# Designing a minibinder against bacterial Ala-tRNA(Pro) hydrolase

The target was bacterial Ala-tRNA(Pro) hydrolase: MLCDVSAMLAYLDELGIAARTQEHPPVFTVDEAALHTAHMAGGHTKNLFLEDKAGGFWLVTCLDRQVVKINGLSRLLNVPRFRFATPERLVEFLGVEPGSVSPLALVNDKDLRVKVVFDKKMLALAELNFHPLRNTATTTLATSDFLRFVAATGHDPMVVDLDLTLTS

The starting binder was: GKKELKEEKEFLREDLKEFKKAIKMAKKEHPKKKKLIKEVEKEKNLLEYLIKNSKSIKELEDVNDNIIIILAAIYKNP

All structures and outcomes here came from computed predictions, with no affinity ever measured.

1. The first mutant combined D15S, E18Q, K55D and D65S, and was predicted to bind far worse. No reliable complex emerged. The binder's Asp15 had formed a salt bridge with target Arg83, while Asp65 had hydrogen-bonded to the backbone of target Ile70 and Asn71. Short, neutral serines may have replaced these carboxylates poorly.

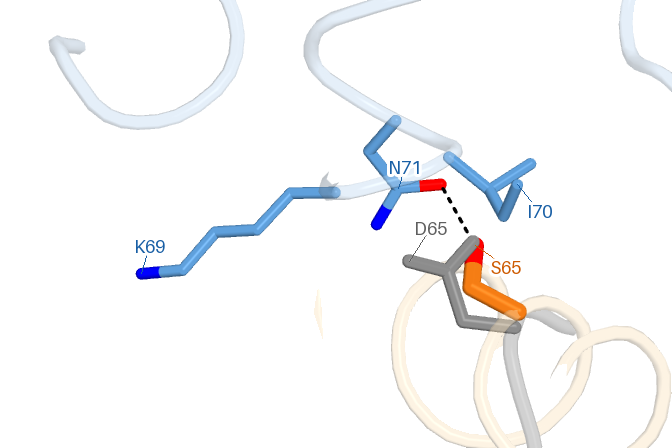
D65S near target Lys69, Ile70 and Asn71, with the old side chain gray, the new one orange and target residues blue. Here and below, any dashes link polar atoms that lie close in one sampled model; some don't hold up in repeat predictions, and the text doesn't count them.

2. Together, F11Y, D15E, E61Y and Y75E were predicted to impair binding severely. The model could not place this binder with confidence. Among the changes, a charge replaced Tyr75, whose ring had rested against target Phe84, Pro87 and Pro98, a nonpolar patch probably ill suited to glutamate.

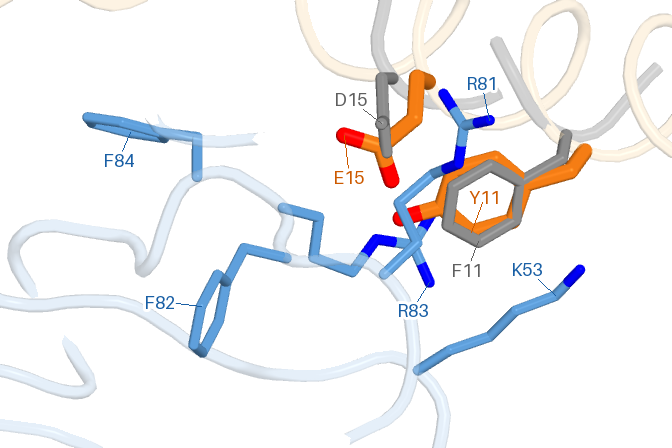
F11Y and D15E, overlaid on the earlier pose, near target Lys53, Arg81 and Arg83.

3. With E14I in helix 1 and A72G in helix 3, the binder underperformed in silico. Both original residues had only grazed the target, yet the binder shifted, loosening its contacts with target Arg81 and Arg83. Glycine may have destabilized the helix, or the acid at position 14 may have mattered.

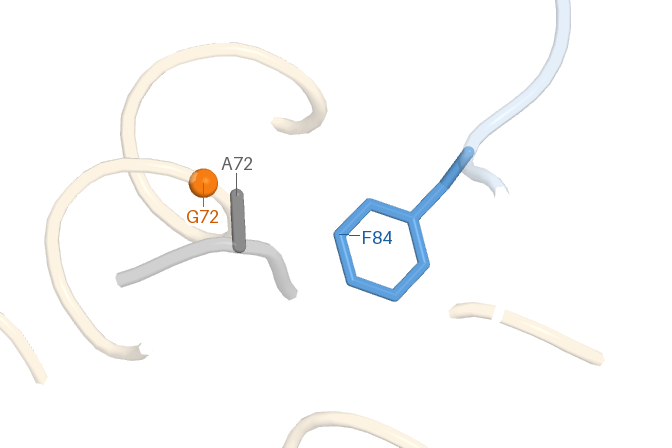
A72G beside target Phe84.

4. D15S and E18Q returned, now with K32E and V40A, and the set was predicted to be very harmful. The binding mode became uncertain. Binder Lys32 and Val40 had made no lasting target contact, so suspicion fell on the repeated helix 1 pair, which had touched target Arg83 and Phe84.

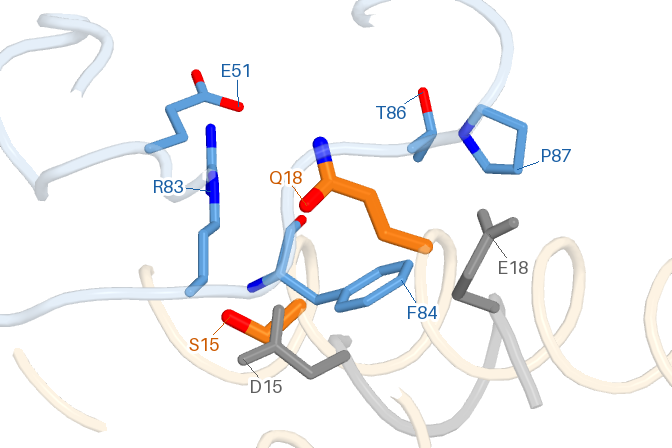
E18Q and D15S near target Arg83 and Phe84.

5. Y75F alone, in helix 3, was predicted to impair binding. Phenylalanine kept the contact with target Pro98 and gained a backbone hydrogen bond to Gly99, but left Phe84 and Pro87. The binder's Asn64 also lost its bond to the target Phe82 backbone. Tyrosine's hydroxyl perhaps helped position the ring.

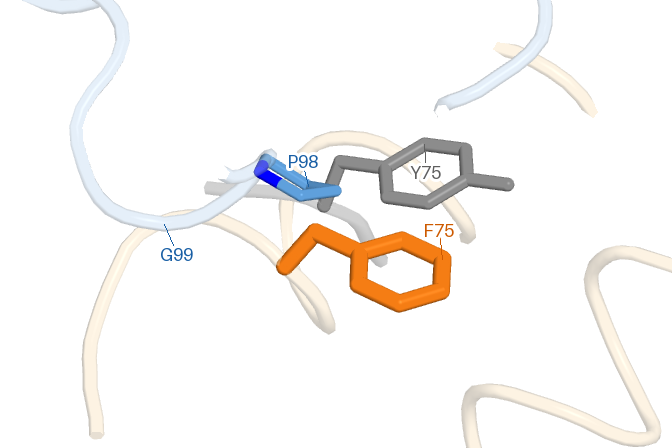
Y75F near target Pro98 and Gly99, with the old binder overlaid on the new pose.

6. A mutant carrying E14Q, L60E, E61Q and L71I fell far behind in silico. It had no dependable docking position. The mutations removed binder Glu61's salt bridge with target Arg75 and put a β-branched residue where Leu71 had met target Phe84, but their effects could not be separated.

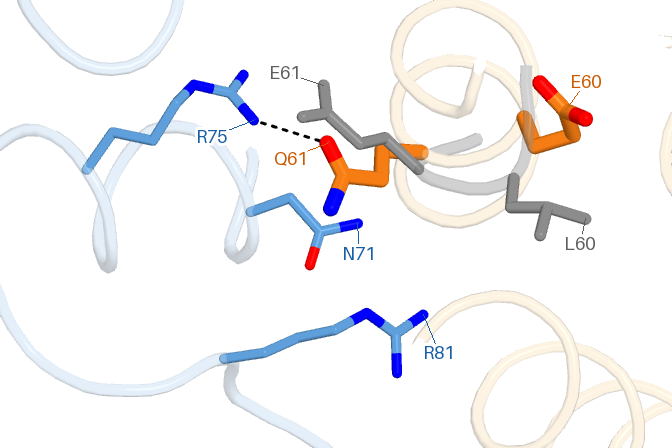
E61Q and L60E near target Asn71, Arg75 and Arg81.

7. Y75Q, on its own, was predicted to bind much worse. No convincing complex formed. Glutamine offered polarity without a ring, suggesting that the target's Phe84, Pro87 and Pro98 needed a broad aromatic surface.

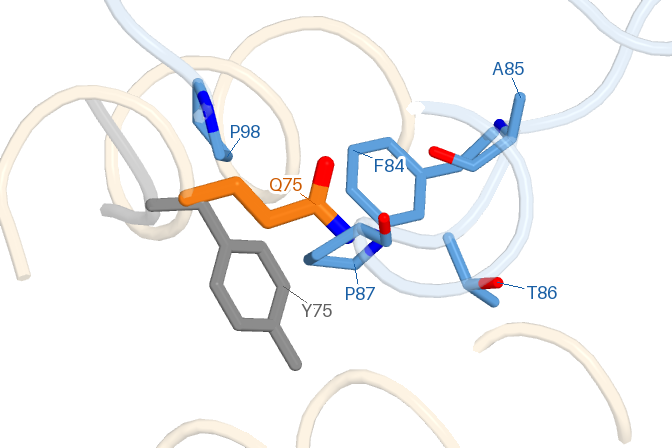
Y75Q, overlaid on the earlier pose, near target Phe84, Pro87 and Pro98.

8. E8I, F11M, D62E and L71M were collectively predicted to be harmless, with no clear gain, so the starting binder remained the working design. Its methionines preserved contacts with target Arg81, Arg83 and Phe84. Ile8 gave up a salt bridge to Arg81, but binder Glu4 formed one, and Glu62 reached target Lys69, possibly compensating.

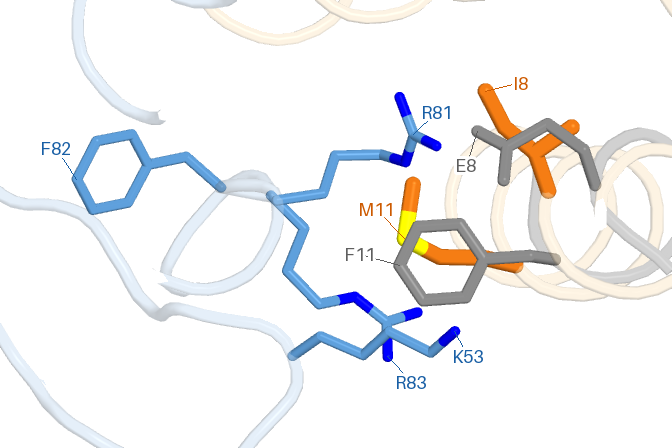
F11M and E8I near target Lys53, Arg81 and Arg83.

9. Pairing F11V with E61Y was predicted to impair binding heavily. The binder's placement was unresolved. Valine may have been too short to cover target Lys53, Arg81 and Arg83 as Phe11 had, or tyrosine too bulky beside target Asn71 and Arg75.

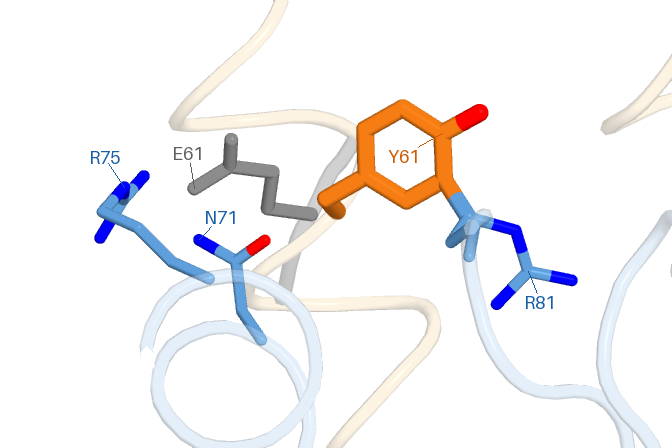
E61Y near target Asn71, Arg75 and Arg81.

10. The combination of E8Q, D15M, L71F and N77W was predicted to be highly harmful. No trustworthy structure resulted. It stripped away the acids paired with target Arg81 and Arg83 while adding bulk near target Phe84 and Phe28, and either change could have contributed.

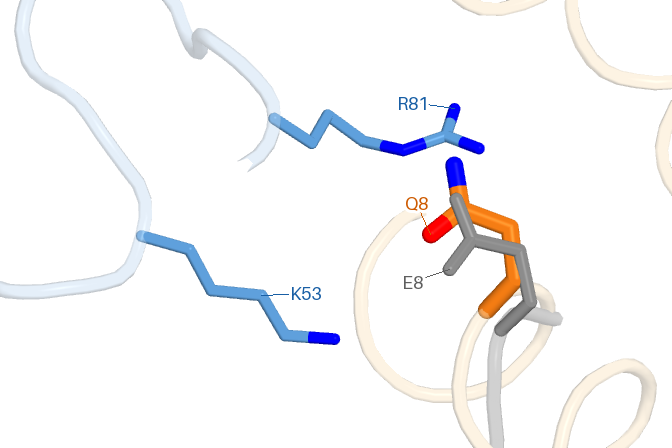
E8Q, overlaid on the earlier pose, near target Lys53 and Arg81.

11. E14D with N64Q was predicted to improve binding, and this mutant became the working design. In helix 3, the longer Gln64 kept asparagine's hydrogen bond to the target Phe82 backbone and added bonds to Asn71 and Arg81. As the binder repositioned, its Asp14 took over the salt bridge to target Arg83 from Asp15. Either mutation could have driven the gain.

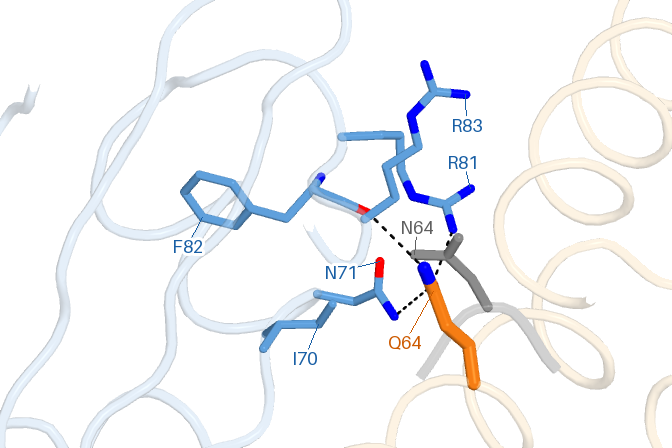
N64Q among target Asn71, Arg81 and Phe82.

12. K76Q, at the end of helix 3, outperformed the working design in silico and was carried forward. Lysine had only brushed the target. With the binder reseated, glutamine nestled against target Phe49, Leu90 and Val101, and the residue hydrogen-bonded to the backbones of Phe49 and Val101. A neutral amide probably entered this largely nonpolar pocket more easily than a charge. Binder Asp15 also reclaimed target Arg83 from Asp14.

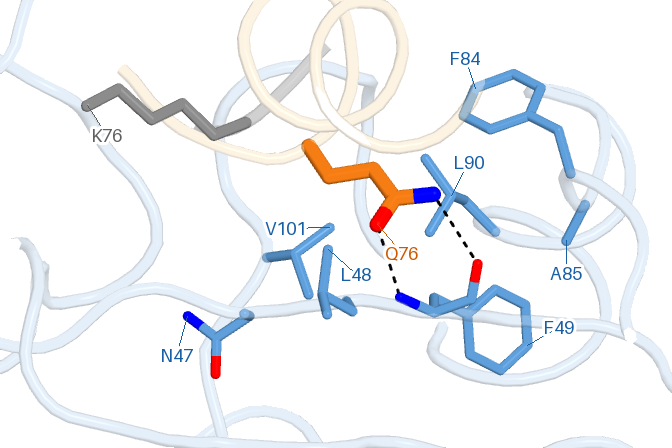
K76Q near target Phe49, Leu90 and Val101, with the old binder overlaid on the new pose.

13. K32E, in a binder loop, was predicted to leave binding essentially unchanged and was not kept. Lysine had by now come to lie against target Phe28, and glutamate did likewise, suggesting that this contact cared little about charge.

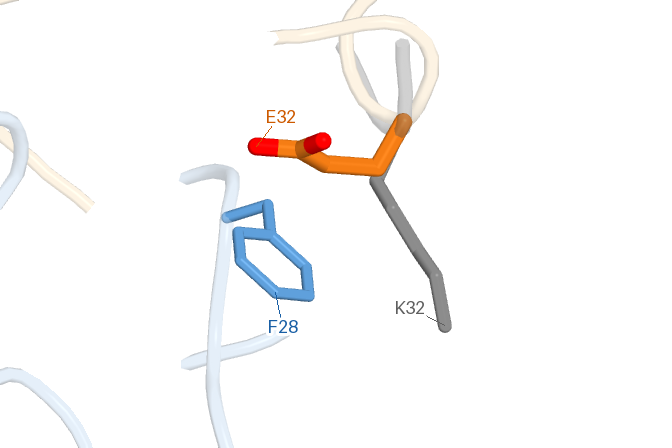
K32E beside target Phe28.

14. K32R, E61S, L71F and Q76L together were predicted to bind about as well as the working design, which stayed in place. Leu76 occupied the same target pocket and added contact with Leu48, though without glutamine's hydrogen bonds. Phe71 still met target Phe84. Ser61 lost the salt bridge to target Arg75, while Arg32 gained one to the target's Glu32, so gains and losses may have balanced.

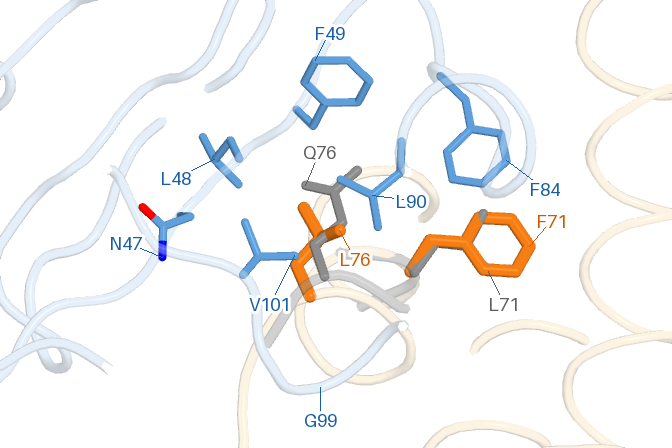
Q76L and L71F near target Phe49, Phe84, Leu90 and Val101.

15. The mutant with F11E, D14K, F19Y and D65P underperformed badly in silico. Glu11 scarcely reached the target side chains that phenylalanine had covered. Pro65 lost aspartate's hydrogen bonds to target Ile70 and Asn71 and, lacking a backbone NH, may also have distorted helix 3.

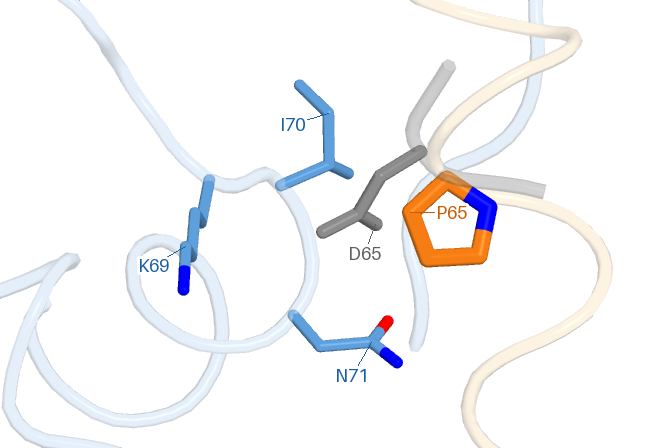
D65P near target Lys69, Ile70 and Asn71.

16. Two loop mutations, K33E and P78I, were jointly predicted to be harmful. Glu33 largely withdrew from target Phe28, where lysine had rested. The terminal Ile78 moved to target Phe28 and Thr29, abandoning proline's contacts with His131 and Asn135. Either loss might explain the decline.

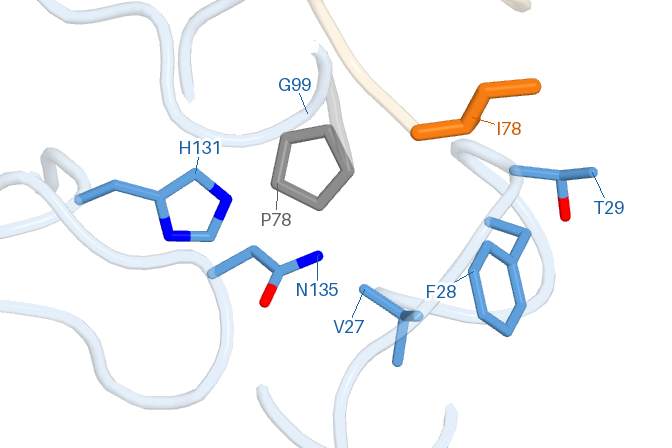
P78I near target Phe28, Thr29, His131 and Asn135.

17. Combining D15Y, F19M, I69F and Y75L was predicted to weaken binding sharply. Tyr15 could not retain the salt bridge to target Arg83, and Phe69 lost isoleucine's fit against target Leu48 and Ile70. Leu75 touched only target Phe84, losing Pro87, Pro98 and the Gly99 backbone bond, consistent with a preference for tyrosine.

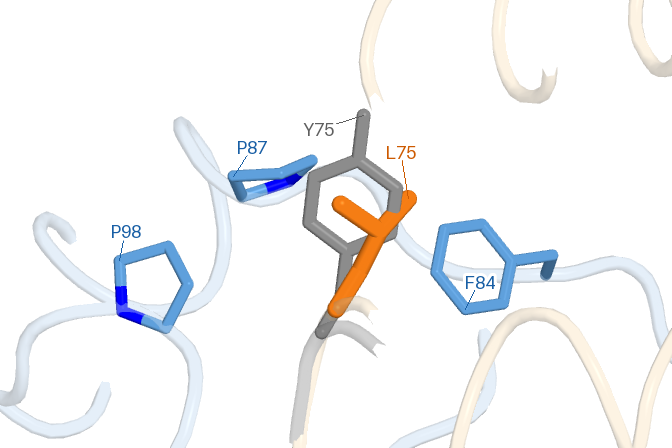
Y75L near target Phe84, Pro87 and Pro98.

18. D14E, A22L, S56D and E61Q were predicted to improve binding as a group, and all were kept. In helix 1, Leu22 reached target Phe84 and Pro87, which alanine had not, and the restored Glu14 formed a salt bridge with target Arg83. Gln61 exchanged its salt bridge to target Arg75 for a hydrogen bond, while Asp56 stayed off the interface. The added nonpolar contact was a plausible contributor, though untested alone.

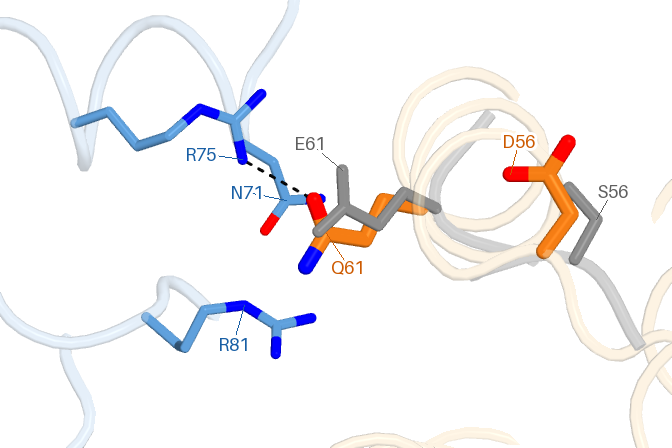
E61Q and S56D, shown with target Asn71, Arg75 and Arg81.

That last mutant was the best overall, with a confidently modelled interface and far better predicted binding than the start. It retained A22L, S56D, E61Q, N64Q and K76Q: GKKELKEEKEFLREDLKEFKKLIKMAKKEHPKKKKLIKEVEKEKNLLEYLIKNSKDIKELQDVQDNIIIILAAIYQNP

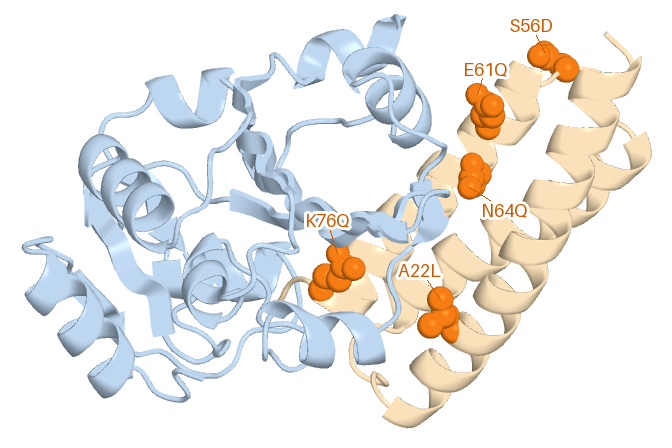
The final complex, with the target pale blue, the binder pale orange and side chains differing from the start as orange spheres.

The predictions favored nonpolar cover for target Phe84 and Pro87, supplied by binder Leu22, Ile68, Leu71 and Tyr75, with Ile69 against target Leu48 and Ile70. Tyrosine at 75 had the firmest support, since both single replacements were predicted to be harmful. Position 76 favored glutamine over lysine in the pocket at target Phe49, Leu90 and Val101, and leucine appeared tolerable.

Around target Asn71, the favored designs offered hydrogen bonds from Gln61, Gln64 and Asp65, and the salt bridge to target Arg75 seemed dispensable. Opposite target Arg81 and Arg83, they placed acids at 8, 14 and 15 around a large hydrophobic residue at 11. Binder Lys33 and Pro78 added loop contacts with target Phe28 and His131, respectively.

On the weaker evidence of combined mutations, the predictions argued against removing Asp15 or Asp65, putting a small or charged residue at 11, or introducing glycine or proline into helix 3.